Target, a riboflavin biosynthesis protein RibD domain-containing protein from Actinomycetota: MDAVDAPITLDRALTTTWGQGIGAEIMGRGKFGPQEGEWPDDGWRGWWGEEPPFRTPVVVLTHYAREPLHFDNGTSFHFMDATPKEALARAQELADGKDVRIGGGPSTIRQFLAADLVDFMHLVTVPITLGTGVLLWEGLDGIQDRFTVESTASASGLTHQFWNRATND

Starting minibinder: MYFFSHIPQFNDGLIEGIALKKEGDKFILRFKNEDHEYVDIEVDKDDPKQKKIVRALIEILKNSPDFYNSEKGRNEMLDFLEEELD

In silico complex, binder last:
Amino acid sequence: MDAVDAPITLDRALTTTWGQGIGAEIMGRGKFGPQEGEWPDDGWRGWWGEEPPFRTPVVVLTHYAREPLHFDNGTSFHFMDATPKEALARAQELADGKDVRIGGGPSTIRQFLAADLVDFMHLVTVPITLGTGVLLWEGLDGIQDRFTVESTASASGLTHQFWNRATND
Amino acid sequence: MYFFSHIPQFNDGLIEGIALKKEGDKFILRFKNEDHEYVDIEVDKDDPKQKKIVRALIEILKNSPDFYNSEKGRNEMLDFLEEELD
């Protein structure tokens, strides 16, 4: 047995399906780039070069409209000044029957959680203290009542939590 | 299912992004906070606990679209870092 691989077997098994069944993404402007305000004429096309890993349409939430960007690998970025509900509706159109994934950052995810638009989360807790950060639940009253949570620990030290929308509404 | 998220959460909260890199002889976990500032944590590659955590993060990052680089560049860098941990 390769001792290096044995501790991560569960982590691999639980994450190898990430991205399957995703037809569109949503992200905040800060995850797309560092610029604020009006778009500068500097040609910024995202952090990922010419082969962004998404391979789907991606909705970027921003108050400043911009022409869509298209990449040869099937990724496209679509810029919207929209509420979470409006952004989700657009992403669902683009997803063409597949799921929509919110890619973050944390403040954007909190907005969708606050709007009660998230059906499923796979959180991976890393047992390291950074000295900076904000718990995802900060400011989200009653969120634990909206989900059922299943938790499992990996031999690697990571903990996987699966949050599913509660079904007794 | 309409939404879901894959977010690494640390004991003291969420970060904007995560990267793994090599600087000289050292491995660095680099985290980007919500203010787009970087926090660096050195990895002791001789500590079995830290090695296990980093290998698990490498595996997760191979499946995550949040990593900065093209898909090809991300996978090549992560494969390189994984080999350097051995």

Every structure and every effect on binding described here came from computation rather than experiment.

## Round 1: F4I and S70D

With F4I and S70D, the binder ranked better. Phe4, on its first strand, had only grazed the target's Arg101, Ile102, Phe120 and Met121. Ile4 settled against target Ile22, Arg101 and Phe120 and formed backbone hydrogen bonds with Val100 and Ile102. Beta-branched side chains favor an extended backbone, so isoleucine may have helped the strands pair. In a binder loop, Asp70 just reached target Trp47, where Ser70 had made no lasting contact.

Position 4 looked the likelier source of the gain, though neither substitution was tested alone. Both were carried forward in the parent sequence, the best design so far.

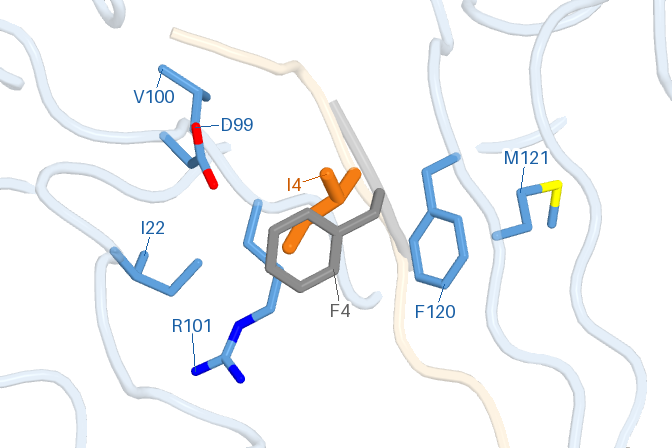
F4I near target Ile22, Val100, Arg101 and Phe120, with the old side chain gray, the new one orange and target residues blue. These views use one predicted model apiece and draw its polar contacts as dashes; a bond that most other predictions lack is treated as absent in the text.

## Round 2: E71K

E71K ranked far worse than the parent sequence. Neither glutamate nor lysine at this position in the binder's second helix had any steady contact with the target. Elsewhere, binder Lys52 and Glu59 lost their packing against target Pro7 and Ile8, while the binder gained backbone hydrogen bonds to target Phe120 and Val126. These mixed changes did not explain so large a drop. Glu71 stayed.

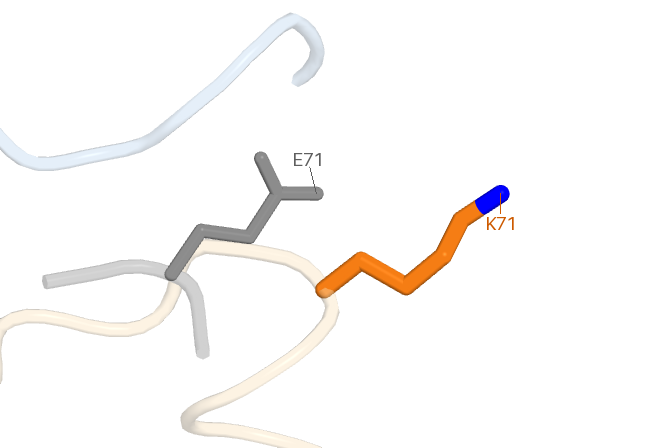
E71K with the old binder laid onto the new pose, and no target residue close enough to be drawn.

## Round 3: I15L and P65Q

The pair I15L and P65Q ranked worse. Both positions lay in binder loops. Leu15 rested on target Leu130, as isoleucine had. Pro65 had leaned on target Pro53, whereas Gln65 packed against both Pro53 and Phe54 and hydrogen-bonded to their backbone. Away from the substitutions, binder Phe31 lost target Leu130 and binder Asn33 lost its hydrogen bond to target Thr132.

The glutamine's extra contacts were not enough to carry the pair, perhaps because the packing around Leu130 had loosened. Neither change was kept.

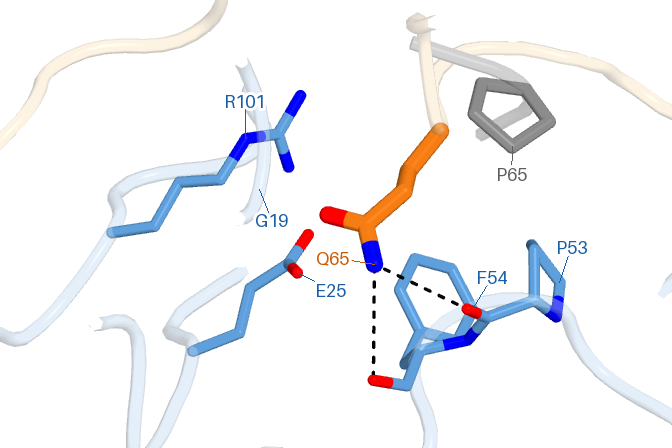
P65Q with target Pro53, Phe54 and Arg101.

## Round 4: F3I and H6N

Introducing F3I and H6N gave a design that ranked worse. On the binder's first strand, Phe3 had filled a hydrophobic pocket lined by target Ile26, Leu88, Val100, Ile102, Phe112, Leu117 and Val118. The shorter Ile3 reached only Ile102 and Val118, and the backbone hydrogen bonding to target Asp119 disappeared. Binder His6 had lain against target Trp18 and Arg101 and hydrogen-bonded to the arginine; Asn6 retained only Trp18.

An underfilled pocket and the loss of Arg101 were both plausible causes, and the parent sequence was retained.

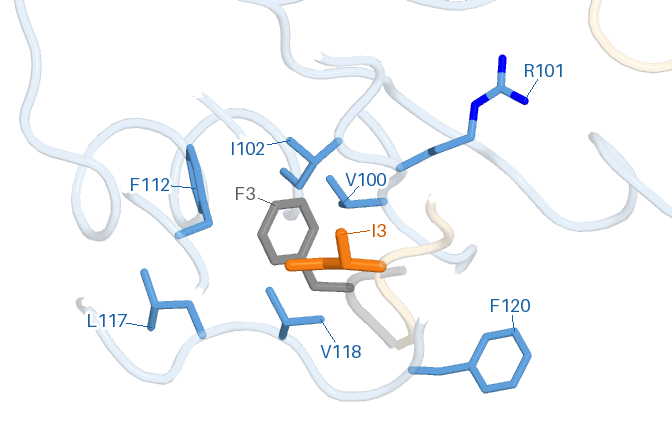
F3I among target Val100, Ile102, Phe112, Leu117 and Val118.

## Round 5: K32R and Y68E

K32R together with Y68E ranked better. Arg32, on the binder's third strand, preserved the lysine's packing against target Trp47 and added a hydrogen bond to the backbone of target Gly30. A guanidinium group suits such a site because it offers both a flat face and hydrogen-bond donors. In a binder loop, Glu68 exchanged the tyrosine's backbone hydrogen bond with target Trp48 for packing on Trp47.

Farther away, binder Asp12 gained hydrogen bonds to the backbone of target Gly133 and Val134. The credit could not be divided, and both substitutions entered the parent sequence.

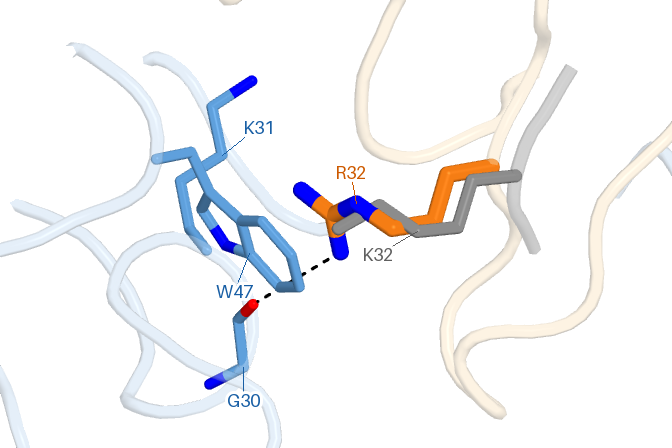
K32R beside target Gly30, Lys31 and Trp47.

## Round 6: N11Q and R32Y

When N11Q was combined with R32Y, the design ranked worse. Gln11, in the loop after the binder's first strand, held the asparagine's hydrogen bonds to target Ile128 and Thr129 but no longer packed against the threonine. Tyr32 gave up both target Gly30 and Trp47. Binder His36 picked up those contacts, while binder Tyr2 lost its hold on target Asp99 and Asp119.

The larger local loss was at position 32, suggesting that a rigid ring could not follow the arginine's path, though Gln11 may have contributed. Both were discarded.

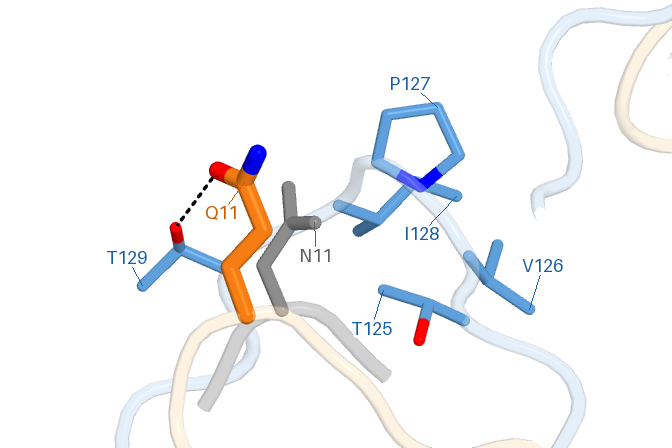
N11Q along the target segment from Thr125 to Thr129.

## Round 7: S5A

On its own, S5A ranked better. Ser5, in the binder's first strand, had hydrogen-bonded to the backbone of target Ile102. Ala5 gave up that bond, kept the backbone pairing with target Phe120 and His122, and packed against Met121. Elsewhere, binder Pro65 shifted toward target Lys31 and Gly103, and binder Glu68 formed a salt bridge with that lysine.

A hydroxyl is costly to strip of water, and a methyl group probably suited these nonpolar surroundings better than a hydroxyl that had a partner. Ala5 joined the parent sequence.

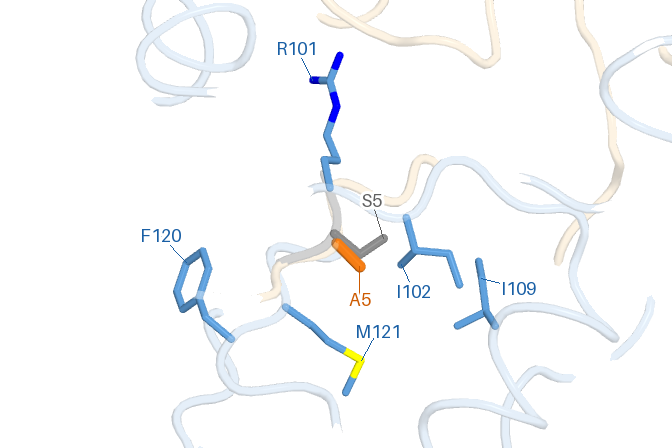
S5A with target Ile102, Ile109, Phe120 and Met121.

## Round 8: E16Q and N69Q

E16Q and N69Q left the ranking about where it was. Glu16, on the binder's second strand, had packed against target Gly30, Lys31 and Gly105 and hydrogen-bonded with Lys31. Gln16 stayed against Gly30 and Lys31, and its amide bonded to the backbone of both glycines. The glutamate had formed no salt bridge with the lysine, which may be why its charge seemed dispensable. In a binder loop, Gln69 merely brushed target Trp47 and Trp48, as asparagine had. The parent sequence stood.

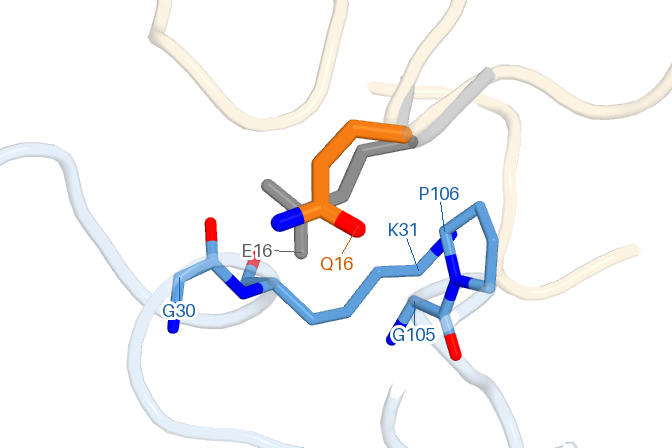
E16Q near target Gly30, Lys31, Gly105 and Pro106.

## Round 9: P8L and F67L

A design carrying P8L and F67L ranked about the same as the parent sequence. On the binder's first strand, Pro8 had packed against target Trp18, whereas Leu8 lay against Val124. Binder Phe67, in a loop, had only skimmed target Trp48, and Leu67 made a backbone hydrogen bond with it. Binder Ile60 gained Trp18, but binder Asp12 lost its bonds to target Gly133 and Val134. The gains and losses apparently offset each other, and neither leucine was adopted.

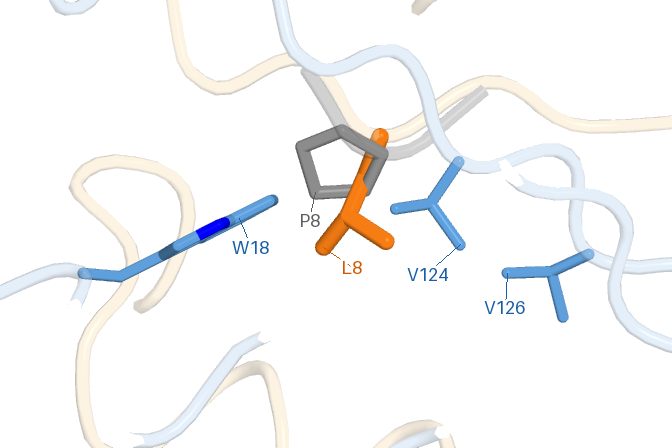
P8L with target Trp18, Val124 and Val126.

## Round 10: L14K and R74V

Substituting L14K and R74V made the binder rank worse. Leu14, in a binder loop, had sat against target Pro106 and Leu136. Lys14 kept that packing and added Ile109, but brought a positive charge into a hydrophobic patch and close to target Lys31. On the binder's second helix, Arg74 had made a salt bridge with target Glu51 and hydrogen-bonded to its backbone; Val74 made no lasting contact.

Either the repulsion or the missing salt bridge could have accounted for the decline. Leu14 and Arg74 remained.

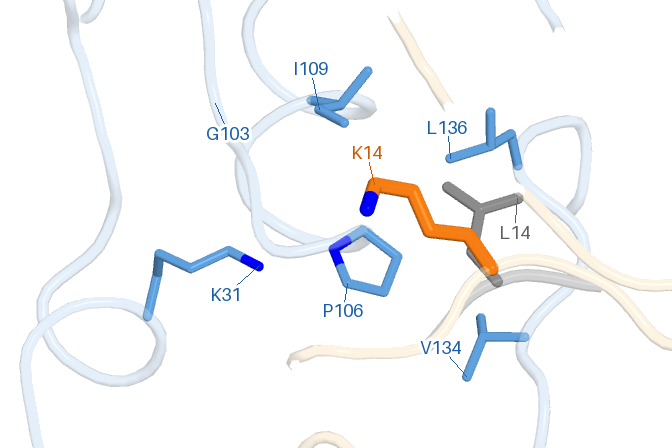
L14K among target Lys31, Pro106, Ile109, Val134 and Leu136.

## Round 11: E16Q and A56G

Pairing E16Q with A56G produced no clear change in rank. Binder Gln16 again packed against target Gly30 and Lys31, this time without Gly105. In the binder's first helix, Ala56 had rested on target Leu158, while Gly56 was only loosely near Asp11, Ser156 and Leu158. Glycine removes a methyl group and usually destabilizes a helix, yet no net cost appeared, suggesting that this small contact mattered little. The pair was not taken forward.

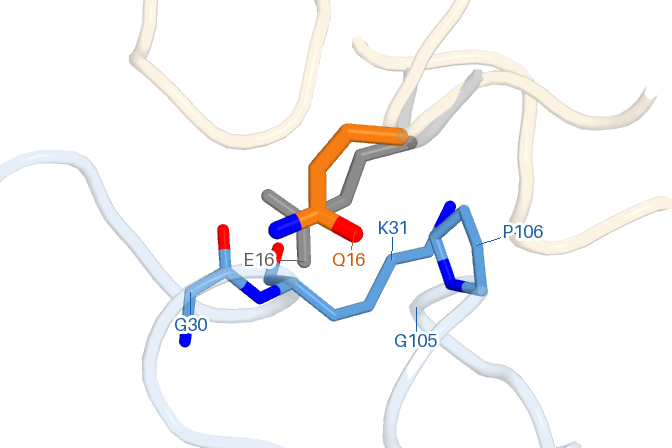
E16Q with target Gly30, Lys31, Gly105 and Pro106.

## Round 12: F3M

F3M ranked level with the parent sequence. Binder Met3 lost the ring's contacts with target Ile26, Val100 and Ile102 but still reached Leu88, Phe112, Leu117 and Val118. It also preserved the backbone pairing with target Asp119 and extended it to Phe120.

Unlike the isoleucine of round 4, methionine reached Leu88 and Phe112, so the pocket seemed to need a long hydrophobic side chain more than an aromatic one. With nothing gained, Phe3 stayed.

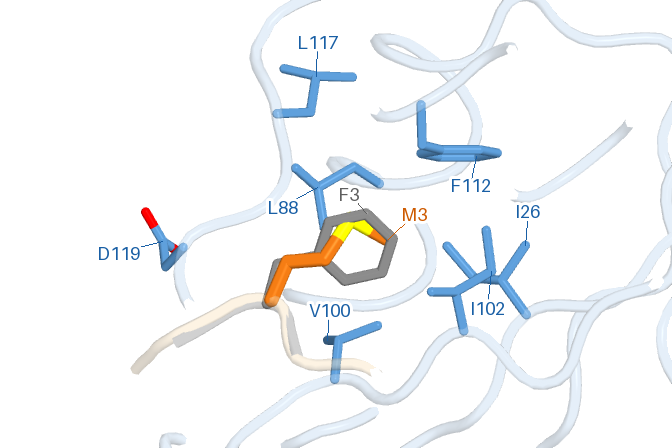
F3M in the pocket formed by target Ile26, Leu88, Val100, Ile102, Phe112 and Leu117.

## Round 13: M1G and I15V

With M1G and I15V, the ranking was essentially unchanged. The binder's terminal Met1 had lain against target Gln92, Gly97 and Lys98, and Gly1 replaced this packing with a backbone hydrogen bond to Gly97. Binder Val15 kept target Leu130 but lost Thr132, which binder Asn33 now packed against. Both trimmed side chains appeared to be tolerated, perhaps because other contacts compensated. The parent sequence did not change.

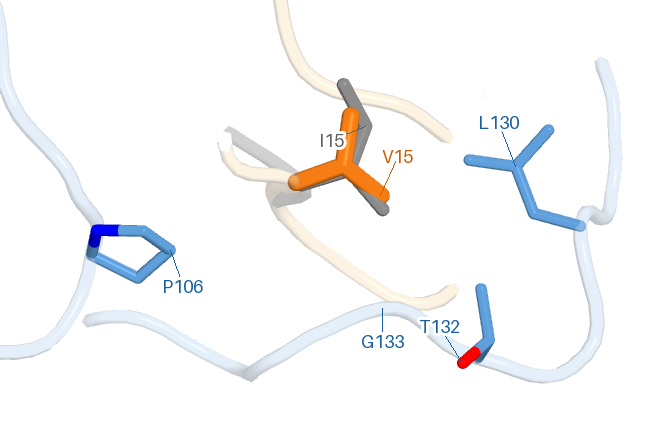
I15V beside target Pro106, Leu130, Thr132 and Gly133.

## Round 14: I15L

Tested alone, I15L ranked worse. Binder Leu15 touched target Leu130 and Thr132 just as isoleucine had, so its own contacts offered no explanation. Binder Gln9 lost target Leu123, and binder Asp12 lost Gly133 and Val134, but these losses had also occurred in rounds with no penalty.

Since valine had been tolerated and leucine featured in both poorer designs at this position, beta-branching may have helped shape the binder loop. Leucine could therefore also have contributed to the decline in round 3. Ile15 was retained.

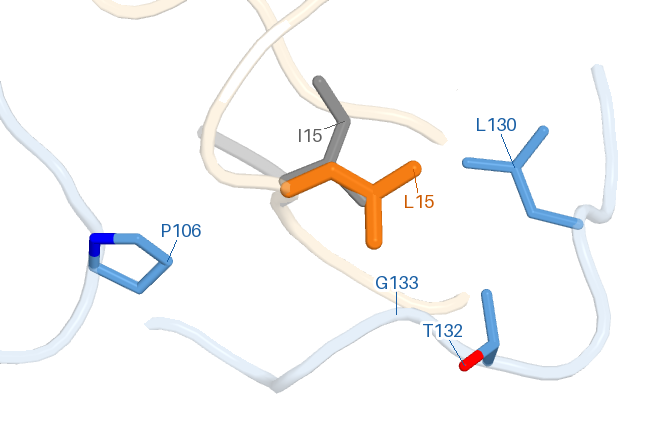
I15L next to target Pro106, Leu130, Thr132 and Gly133.

## Round 15: E16Q and F31V

E16Q combined with F31V ranked neither better nor worse. Binder Gln16 hydrogen-bonded with target Lys31 and Gly105 and shifted its packing to Pro106. On the binder's third strand, Val31 still reached target Leu130 despite being much smaller than phenylalanine. Binder Leu29 and Ile41 gained contacts with target Ile128 and Leu130, respectively, so neighboring hydrophobic residues may have made up for the ring. Neither substitution was kept.

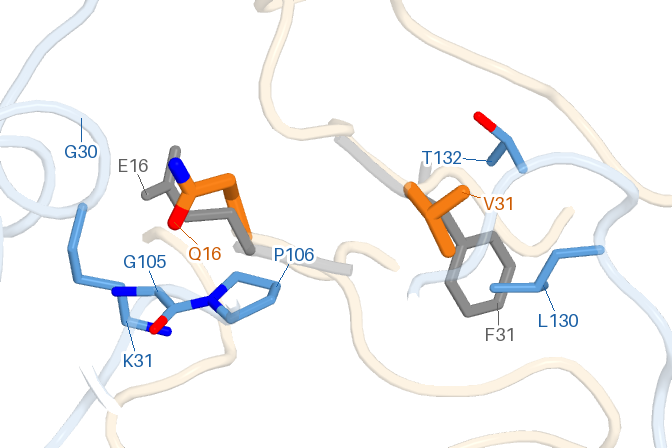
E16Q and F31V with target Gly30, Lys31, Gly105, Pro106, Leu130 and Thr132.

## Round 16: N63E and E71I

N63E and E71I gave much the same ranking as the parent sequence. At the end of the binder's first helix, Glu63 kept the asparagine's packing on target Trp18 and added Thr16, but lost the backbone hydrogen bond with Arg101. Binder Ile71 reached target Glu51, which glutamate had not, while binder Arg74 lost its hydrogen bond to that residue's backbone and binder Glu68 its salt bridge with target Lys31.

The pair was not adopted, but it suggested that the drop with E71K was not simply due to removing a negative charge.

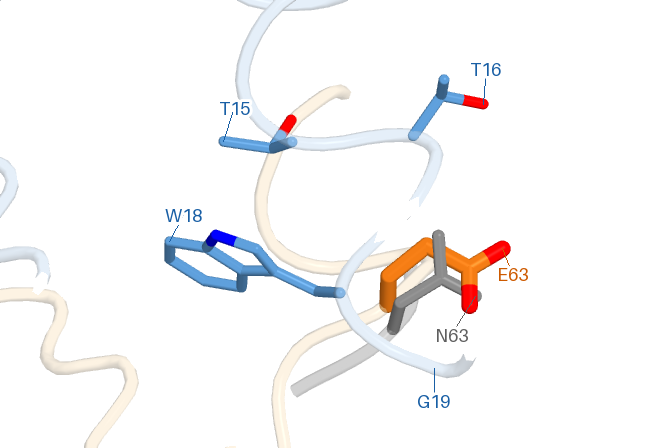
N63E near target Thr15, Thr16, Trp18 and Gly19.

## The resulting design

The best design was the parent sequence established in round 7, carrying F4I, S5A, K32R, Y68E and S70D. It ranked far better than the starting binder, and its interface was predicted with confidence.

Final sequence: MYFIAHIPQFNDGLIEGIALKKEGDKFILRFRNEDHEYVDIEVDKDDPKQKKIVRALIEILKNSPDFENDEKGRNEMLDFLEEELD

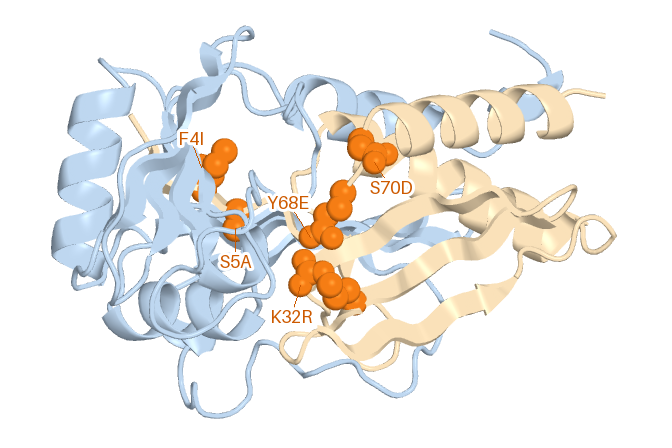
The final complex, with the target pale blue, the binder pale orange and the side chains that differ from the start as orange spheres.

## What this target wants

The predictions favored a binder whose first strand paired with the target on both sides, along Val100 to Ile102 and along Asp119 to Val126. On that binder strand, they favored a long hydrophobic residue at position 3 (phenylalanine or methionine), isoleucine at 4, alanine rather than serine at 5, and histidine at 6 against target Trp18 and Arg101. Only the alanine's benefit was isolated.

In the following binder loop, Phe10, Asn11 and Asp12 tracked the target from Val126 to Val134, and the models favored hydrophobic Leu14 and a beta-branched residue at 15. The binder's first helix added packing through Ile53, Leu57 and Ile60, which were never varied. Around this core, the better designs placed binder Arg32 at target Gly30 and Trp47, binder Asp66 and Glu68 at target Lys31, and binder Arg74 at target Glu51.

The computed results argued most directly against lysine at binder position 71 and leucine at 15. On the weaker evidence of paired substitutions, they also disfavored shortening residues 3 and 6, tyrosine at 32, a positive charge at 14 and the loss of Arg74.